# Mutating a nanobody against a Roadblock/LC7 domain protein

A tyrosine on a helix, surrounded by arginines, a lysine and a methionine, was the most distinctive residue of this site. It belongs to the target, a bacterial Roadblock/LC7 domain-containing protein, and the binder was a nanobody (VHH). Every structure and effect described here came from computer modelling, and none was measured.

Target sequence: MIFQTVLDEIVQRAEGVLGVVIMGMDGIAIGEHIVDPSCSIQTVGIEYATAIKSIQNAAGSLSAGDVHEVIINTTSNVILLRLITPEYFVALAMTPDGNHGKARYLLRMAMPQLVEEFR

Starting nanobody: QVQLVESGGGLVQAGGSLRLSCAASGFTSDIYITHWYRQAPGKEREWVAAIGSIDDLTHYADSVKGRFTISRDNAKNTVYLQMNSLKPEDTAVYYCNVEEFPDSFTVRNYWGQGTQVTVSA

Predicted structure:
Amino acid sequence: MIFQTVLDEIVQRAEGVLGVVIMGMDGIAIGEHIVDPSCSIQTVGIEYATAIKSIQNAAGSLSAGDVHEVIINTTSNVILLRLITPEYFVALAMTPDGNHGKARYLLRMAMPQLVEEFR
Amino acid sequence: QVQLVESGGGLVQAGGSLRLSCAASGFTSDIYITHWYRQAPGKEREWVAAIGSIDDLTHYADSVKGRFTISRDNAKNTVYLQMNSLKPEDTAVYYCNVEEFPDSFTVRNYWGQGTQVTVSA
């Protein structure tokens, strides 16, 4: 219930969100909110989970510390990925003209609450 | 550039109250988060509370929920941490942190110098 409440609030407060999901690195979604029916946010999460794992491995090899966020800017959309723990993340898809700064802020504000759920 | 000045720390008996202030200036963005962190001797710095700049969202660590209240006075550009029912384990240096989101891809972090809170048994 907390996961869904957090996602619903993010979508309510940010403009331009196409969809958002909380997902484990195993590709299993534990919450989602789809705004645009054509947004396959679970598929986006599954595909980028592999990328996040590769980025985490690279950060480890470079002694860079923990990965906090990954931002992917494409012609079609912007994908915001934010780590909750090393094993769980939020993926949020936005239109290219959405307020990405506000969305990043909202994801960051949600992290303390989400982190507590995975203690 | 953002400058942060903490105040309000001191010595208080268990069960007492203190109010910390974080006065801020020099913001270049309307979108930022003000946090309080604390660090006890020999321990890792831990997050305590946060308040958002644009919607007054607040969050608290479980260890302080119900006892601490974070608030903002926009006219004074000051964030407060009201600490009630203080316990000896709340003893720490308390730091104000601003996490500023000036554009879609940048994050800037600013820290104050800290204010000591000591709670005697």
């Amino acid at each position: 219930m907390i996961f869904q409440t957090v996602l619903d609030e993010i979508v309510q407060r940010a403009e331009g969100v196409l969809g958002v999901v909380i997902m484990g690195m195993d590709g299993i979604a534990i919450g989602e909110h789809i705004v645009d029916p054509s947004c396959s946010i679970q598929t986006v999460g599954i595909e980028y989970a592999t990328a996040i794992k590769s980025i985490q491995n690279a950060a480890g090899s470079l002694s860079a510390g923990d990965v906090h966020e990954v931002i992917i800017n494409t012609t079609s959309n912007v994908i915001l990925l934010r780590l909750i723990t090393p094993e769980y993340f939020v993926a949020l898809a936005m239109t290219p003209d959405g307020n990405h700064g506000k969305a990043r802020y909202l994801l960051r504000m949600a992290m303390p609450q989400l982190v507590e759920e995975f203690r | 550039q953002v400058q942060l000045v903490e105040s309000g720390g001191g010595l208080v008996q268990a069960g007492g109250s203190l109010r910390l202030s974080c006065a801020a200036s020099g913001f270049t963005s309307d979108i930022y988060i003000t946090h309080w962190y604390r660090q006890a001797p020999g321990k890792e710095r831990e997050w305590v509370a946060a308040i958002g700049s644009i919607d007054d969202l607040t969050h608290y660590a479980d260890s302080v929920k119900g006892r601490f209240t974070i608030s903002r006075d926009n006219a004074k550009n000051t964030v407060y941490l009201q600490m009630n029912s203080l316990k000896p384990e709340d003893t720490a240096v308390y730091y104000c942190n601003v996490e500023e989101f000036p554009d879609s891809f940048t994050v800037r972090n600013y820290w104050g110098q800290g204010t000591q809170v000591t709670v005697s048994a």

Numbering runs sequentially along each chain, without an antibody numbering scheme. All mutations were in the nanobody, and each variant was built on and compared with the template, meaning the best design up to that point.

At the start, the nanobody's CDR1 and CDR2 met that tyrosine, Tyr105, and the target's nearby Lys102 and Met109. CDR2 also reached the target's Arg13, while CDR3 lay along its Arg104 and Arg108.

## F101W

Phe101 in CDR3 packed against the target's Arg104, Tyr105 and Arg108. With tryptophan there, computed binding was essentially unchanged, so the template stayed.

The larger ring touched the same residues. Elsewhere, contacts were traded: the binder's Asp55, for example, gained a salt bridge to the target's Lys102 but lost its hydrogen bond to Tyr105. Either ring could apparently lie against the tyrosine and arginines, with no benefit from extra size.

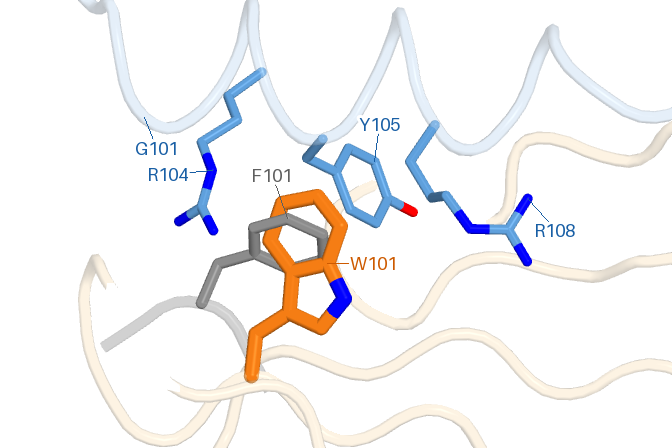
F101W beside the target's Arg104, Tyr105 and Arg108, with the old side chain in gray, the new one in orange and target residues in blue. Only one of the repeated predictions is pictured each time, with dashes for its possible hydrogen bonds; the text goes by what most predictions agree on, which may be fewer bonds.

## I33M and H59F

Ile33 in CDR1 rested on the target's Tyr105, Arg108 and Met109. His59 in CDR2 lay against Met109 and hydrogen-bonded to its backbone. The predicted effect of replacing both was strongly negative.

The model could no longer place the nanobody reliably. Phenylalanine cannot make the histidine's hydrogen bond, but this pair alone could not show which mutation was responsible.

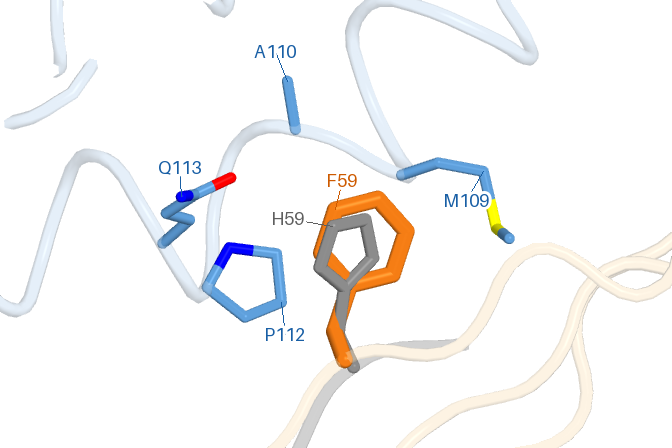
H59F near the target's Met109, Pro112 and Gln113.

## I33M

This variant changed only Ile33, the residue against the target's Tyr105, Arg108 and Met109. Computed binding dropped sharply.

Again there was no dependable binding pose, so I33M was enough for a large loss and the effect of H59F remained unknown. Methionine is also hydrophobic, but longer and more flexible, which suggests that the position depended on isoleucine's compact, branched shape.

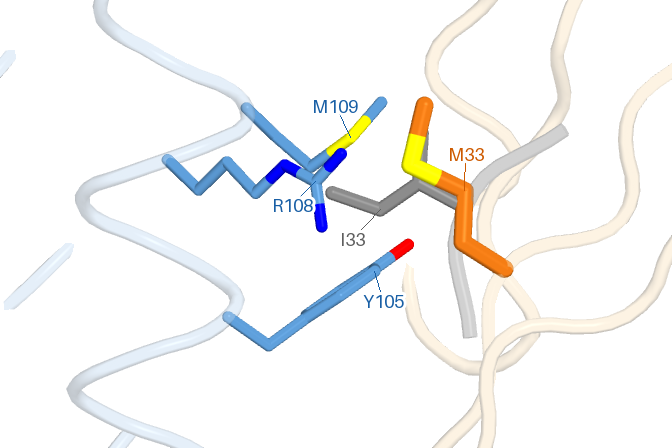
I33M with the target's Tyr105, Arg108 and Met109.

## G52P and D55F

In CDR2, Gly52 only grazed the target's Tyr105 and Met109. Asp55 formed a salt bridge with the target's Arg13, and both touched and hydrogen-bonded to Tyr105. Together, the mutations sent computed binding far down.

No convincing complex emerged. Proline restricts the backbone where glycine leaves it free, and phenylalanine removes a negative charge facing an arginine. Either could have mattered.

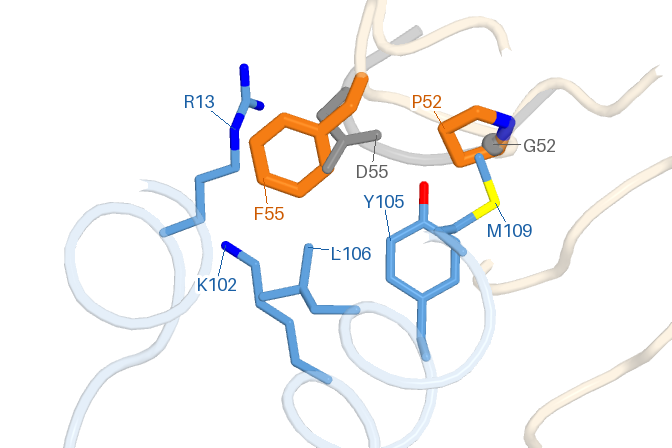
G52P and D55F laid onto the template's pose, near the target's Arg13, Lys102, Tyr105 and Met109.

## T58I

Thr58 in CDR2 made no persistent contact with the target. The predicted effect of isoleucine was positive, and this variant became the template.

Ile58 did not engage the target either, so contacts did not explain the gain. An indirect effect on the strand carrying the binder's Leu57 and His59 is one possibility.

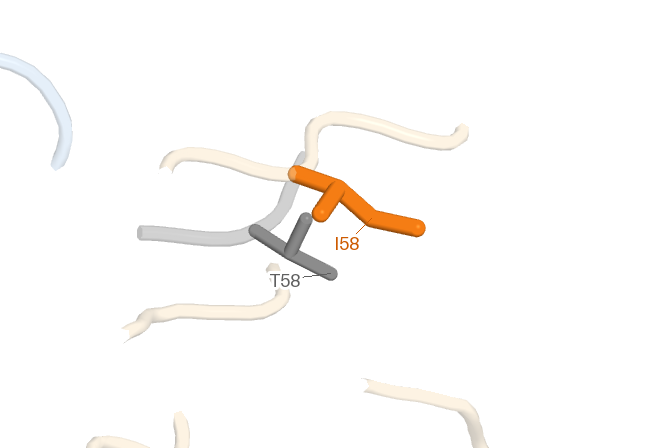
T58I, with no target residue close enough to be drawn.

## A50S and I51P

At the start of CDR2, Ala50 had no regular target contact and Ile51 just brushed the target's Met109. This pair had a large negative predicted effect.

The nanobody's placement became uncertain. Proline lacks the backbone NH that a β-strand uses for pairing, so it may have disturbed the base of the loop, although the serine was not tested separately.

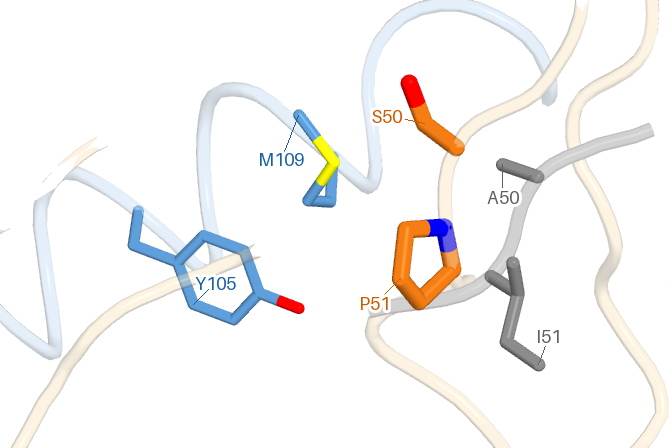
A50S and I51P near the target's Tyr105 and Met109.

## Y32L and S104V

Tyr32 in CDR1 made only glancing contact with the target's Tyr105, while Ser104 in CDR3 hydrogen-bonded through its backbone to the target's Arg104. Computed binding went down.

Leu32 kept the glancing contact and Val104 kept the hydrogen bond. The contacts therefore offered no explanation, and the loss could not be assigned to either mutation.

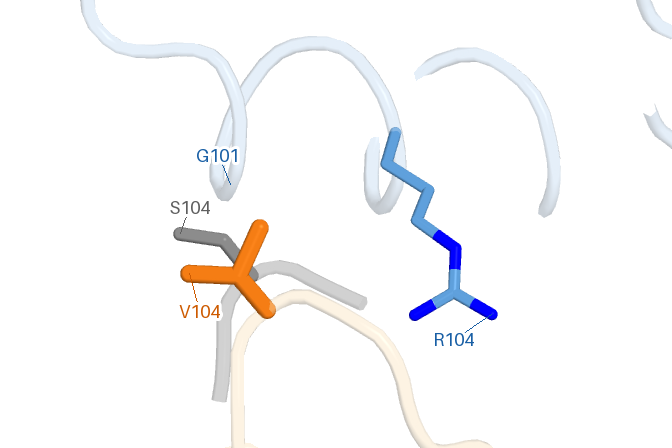
S104V beside the target's Gly101 and Arg104.

## A50K and L57I

Ala50 had no lasting contact with the target, whereas Leu57 in CDR2 leaned on the target's Arg13 and Met109. With both replaced, computed binding fell steeply.

The model found no trustworthy pose. Lysine may have been too long, or its charge unwelcome beside an arginine-rich surface. Isoleucine, which branches closer to the backbone than leucine, may also have fitted poorly.

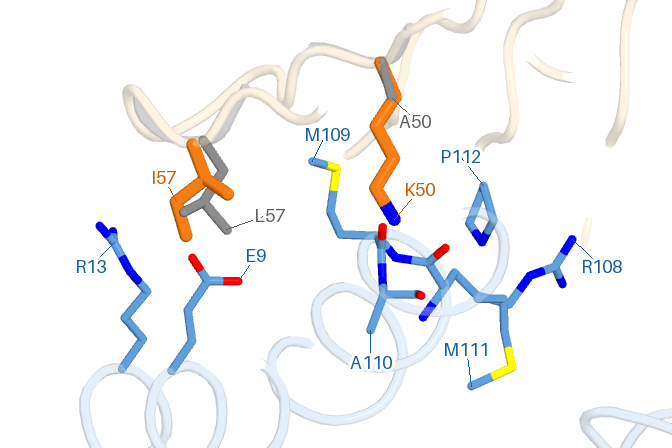
A50K and L57I laid onto the template's pose, near the target's Glu9, Arg13, Arg108 and Met109.

## D55N and N109T

The binder's Asp55 was paired with the target's Arg13, and its Asn109 in CDR3 had no stable target contact. The predicted effect was negative.

Asn55 hydrogen-bonded to the target's Tyr105, but the salt bridge was gone, and Thr109 remained uninvolved. Losing the charge is the likeliest reason, since asparagine has nearly the shape of aspartate, though the second mutation leaves room for doubt.

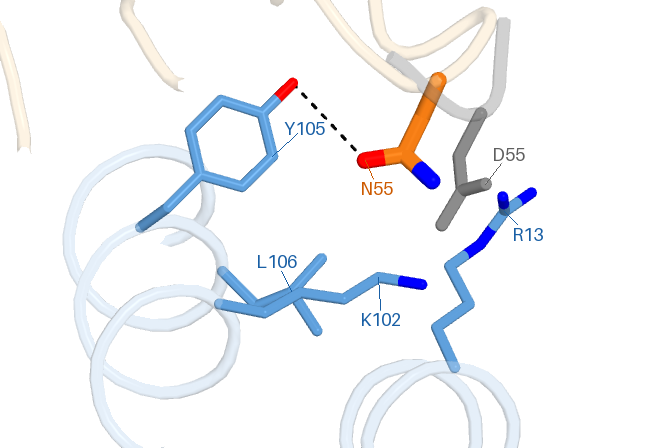
D55N among the target's Arg13, Lys102 and Tyr105.

## I33W

Tryptophan replaced the binder's Ile33, which was nestled against the target's Tyr105, Arg108 and Met109. Computed binding went down by a wide margin.

As with methionine, the complex could not be modelled with confidence. Both replacements reach farther than isoleucine, so the space here was probably too tight for them.

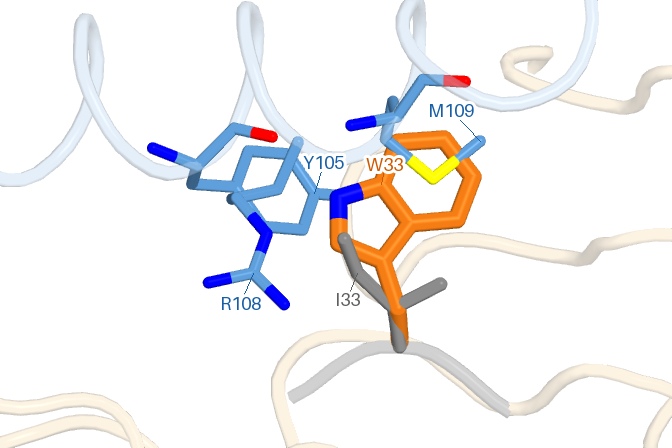
I33W laid onto the template's pose, against the target's Tyr105, Arg108 and Met109.

## S104E

The binder's Ser104 held the target's Arg104 through a backbone hydrogen bond. Glutamate had a roughly neutral predicted effect, and the template was kept.

The hydrogen bond survived, but no salt bridge formed, and the binder's Ile54 lost its packing on the target's Lys102. Serine, valine and glutamate all made the same backbone bond, so a nearby arginine was apparently not enough to make an acidic side chain useful.

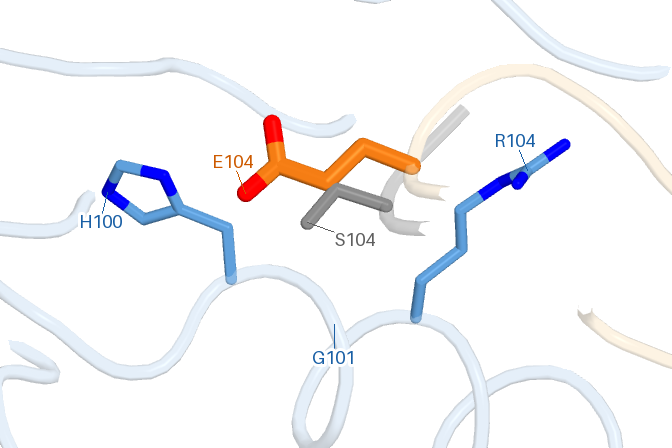
S104E near the target's His100, Gly101 and Arg104.

## G52N

Gly52 in CDR2, lightly touching the target's Tyr105 and Met109, became asparagine. The predicted effect was heavily negative.

No reliable pose remained. The glycine may have mattered for what it lacked: without a side chain, it could let the loop approach the helix closely or adopt a backbone shape that other residues resist.

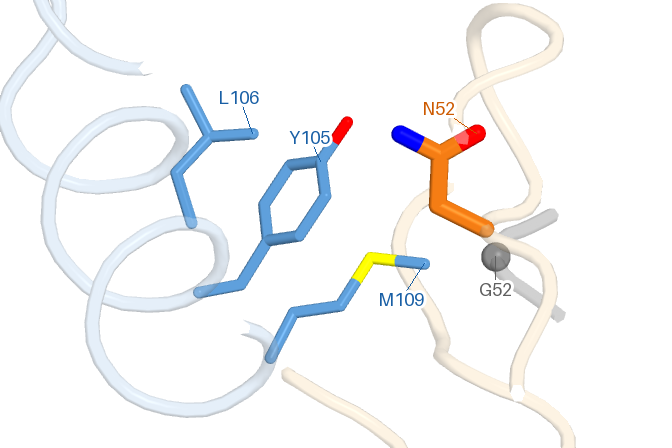
G52N next to the target's Tyr105, Leu106 and Met109.

## F105I

The binder's Phe105 in CDR3 packed on the target's Ile71 and made a backbone hydrogen bond to its Arg104. Isoleucine brought computed binding down.

The backbone bond persisted, but the smaller side chain did not reach Ile71. The binder's His59 also lost its hydrogen bond to the backbone of the target's Met109. Either loss may have contributed in this template.

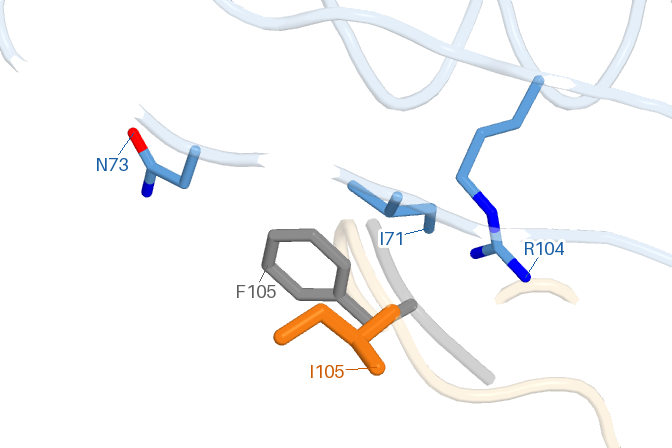
F105I with the target's Ile71, Asn73 and Arg104.

## S53T and P102I

In this template, Ser53 in CDR2 only skimmed the target's Tyr105, and Pro102 in CDR3 had no consistent target contact. Computed binding went up, and both mutations were carried into a new template.

Thr53 made a backbone hydrogen bond to Tyr105, as serine had in the starting design, while Ile102 stayed out of the interface. Threonine's branching may have steadied CDR2, or removing proline may have relaxed CDR3. The two were not separated.

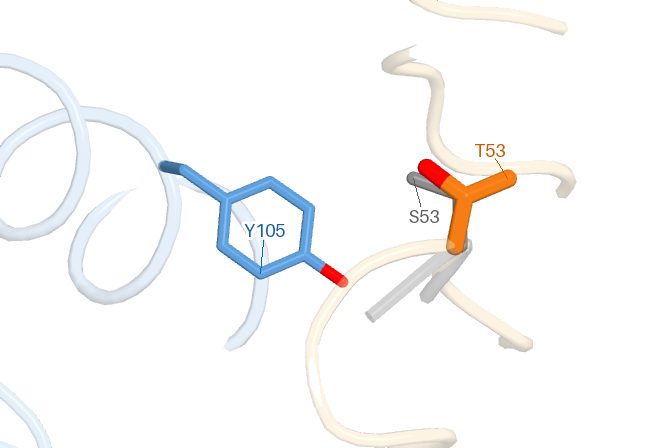
S53T beside the target's Tyr105.

## I31H and F101L

Ile31 in CDR1 lay on the target's Tyr105, and Phe101 in CDR3 covered both Tyr105 and the target's Arg108. For this pair, the predicted effect was negative.

His31 drifted out of contact, Leu101 touched only Tyr105, and the binder's Thr53 lost its hydrogen bond to that tyrosine. Thinner packing around Tyr105 and Arg108 is a plausible cause. It would fit the earlier tolerance of tryptophan at binder position 101, though I31H may have contributed.

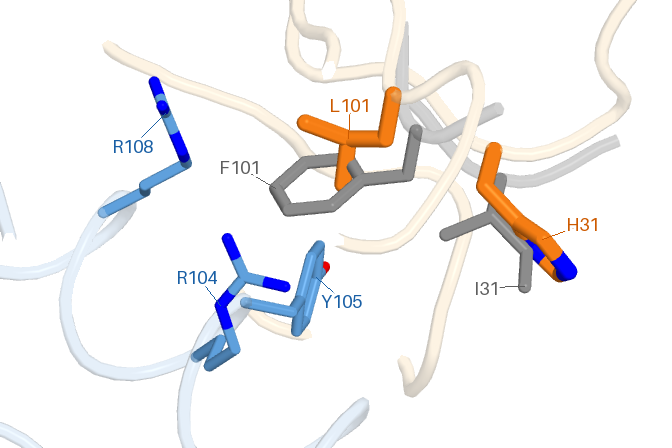
I31H and F101L near the target's Arg104, Tyr105 and Arg108.

## L57I and F105I

The binder's Leu57 now packed on the target's Glu9 and Arg13, while its Phe105 still touched Ile71 and bonded through its backbone to Arg104. Computed binding declined severely.

Ile57 contacted Arg13 and Met109 but left Glu9, and Ile105 kept only the backbone bond. The binder's His59 lost a hydrogen bond to Glu9, its Trp47 came off the target's Gln113, and its Asp62 moved near the target's like-charged Glu116. This edge of the interface appeared to have shifted. Both variants containing L57I lost heavily, which casts suspicion on it without isolating it.

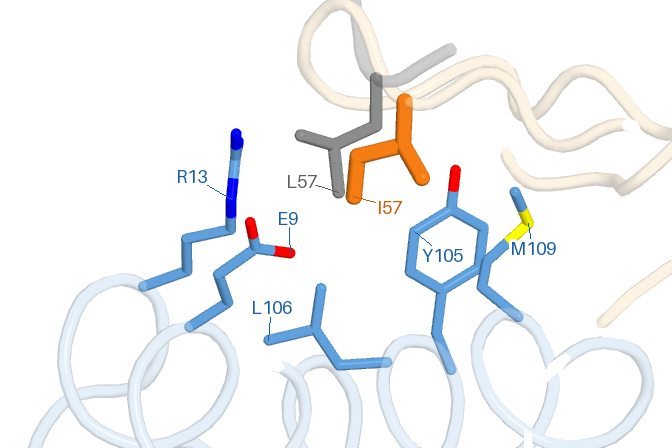
L57I with the target's Glu9, Arg13, Tyr105 and Met109.

## Y32S and F105I

Tyr32 in CDR1 was at the fringe of the target's Tyr105, and the binder's Phe105 had its contacts with the target's Ile71 and Arg104. The predicted effect was positive, making this variant the template.

Ser32 still only grazed Tyr105, Ile105 again kept just the backbone bond, and the binder's His35 gained packing on the target's Pro112. F105I alone had been unfavorable in an earlier template, so its effect may depend on context, or Y32S may have outweighed it. The Ile71 contact was evidently dispensable here.

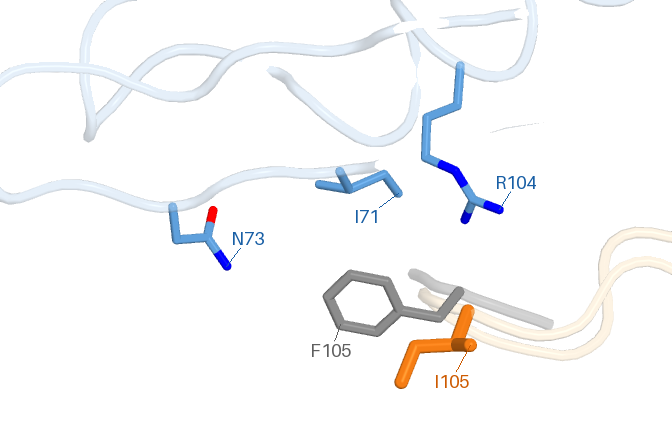
F105I near the target's Ile71, Asn73 and Arg104.

## T53V and I54G

Thr53 and Ile54 in CDR2 both hydrogen-bonded through their backbones to the target's Tyr105, and Ile54 also packed on Tyr105 and Lys102. Changing both had a large negative predicted effect.

Val53 merely brushed the tyrosine, and Gly54 lost contact. The binder's Asp55 lost its salt bridge to Lys102, and its His35 left the target's Pro112. New packing by the binder's Ile31 on Tyr105 and Ala50 on the target's Met109 did not compensate. Removing a hydrophobic side chain and loosening the loop probably cost much, though valine's share was unknown.

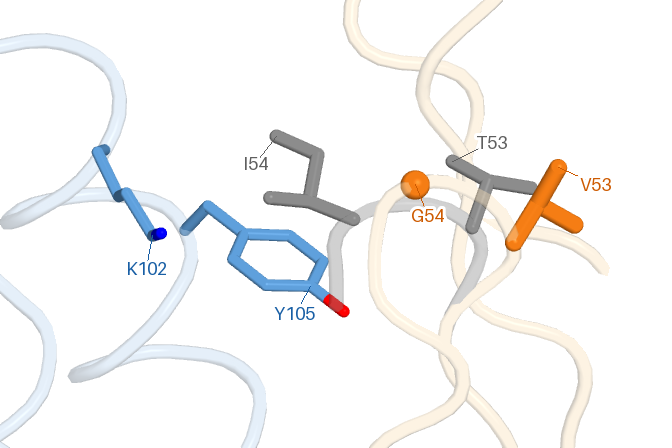
T53V and I54G beside the target's Lys102 and Tyr105.

## G52P

Here proline alone replaced the binder's Gly52, which lay in slight contact with the target's Tyr105 and Met109. Computed binding went down drastically.

The model gave no dependable pose. G52P could thus have accounted for the earlier loss alongside D55F. Together with G52N, it suggested a need for glycine's small size or backbone freedom.

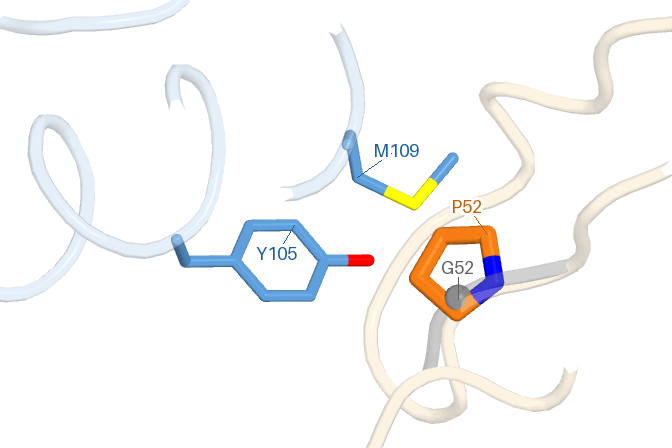
G52P laid onto the template's pose, next to the target's Tyr105 and Met109.

## What the predictions favor at this site

The best design carried Y32S, S53T, T58I, P102I and F105I. Its computed binding was far above that of the starting nanobody, and its interface was modelled with confidence.

Final nanobody: QVQLVESGGGLVQAGGSLRLSCAASGFTSDISITHWYRQAPGKEREWVAAIGTIDDLIHYADSVKGRFTISRDNAKNTVYLQMNSLKPEDTAVYYCNVEEFIDSITVRNYWGQGTQVTVSA

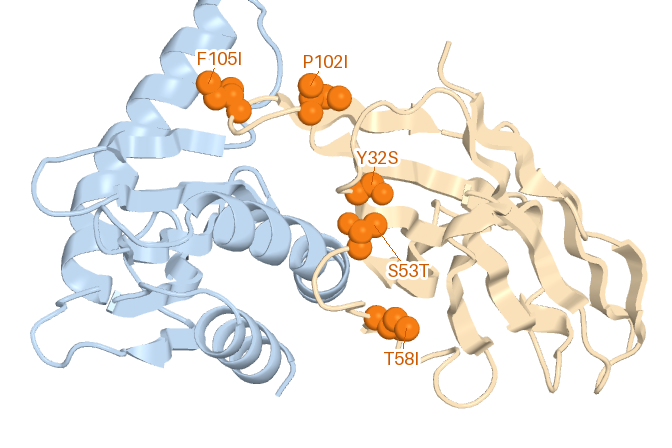
The whole final complex, with the target in pale blue, the binder in pale orange and side chains that differ from the start as orange spheres.

The predictions favored a close fit around the target's Tyr105, Arg108 and Met109. On the binder, that meant compact, branched Ile33, glycine at 52, hydrophobic Ile54 and an aromatic ring at 101, with the backbone of residues 53 and 54 hydrogen-bonding to the tyrosine.

Around this core, acidic side chains met the target's basic ones: the binder's Asp55 paired with Arg13 and Lys102, and its Glu99 with Arg108. The binder's Leu57 and hydrogen-bonding His59 covered the target's Glu9, Met109 and Gln113 between them, while His35 and Trp47 lay on the target's Pro112. The target's Arg104 was held by the backbone of binder residues 104 and 105, where several side chains kept the bond.

The predictions most clearly disfavored longer side chains at binder position 33 and replacement of Gly52. Paired mutations also argued, less directly, against proline at 51, lysine at 50, isoleucine at 57, and removing the side chain at 54 or the charge at 55. The predicted gains came from positions with little or no side-chain contact in the final design, so the favored approach was to preserve the core and vary the residues around it.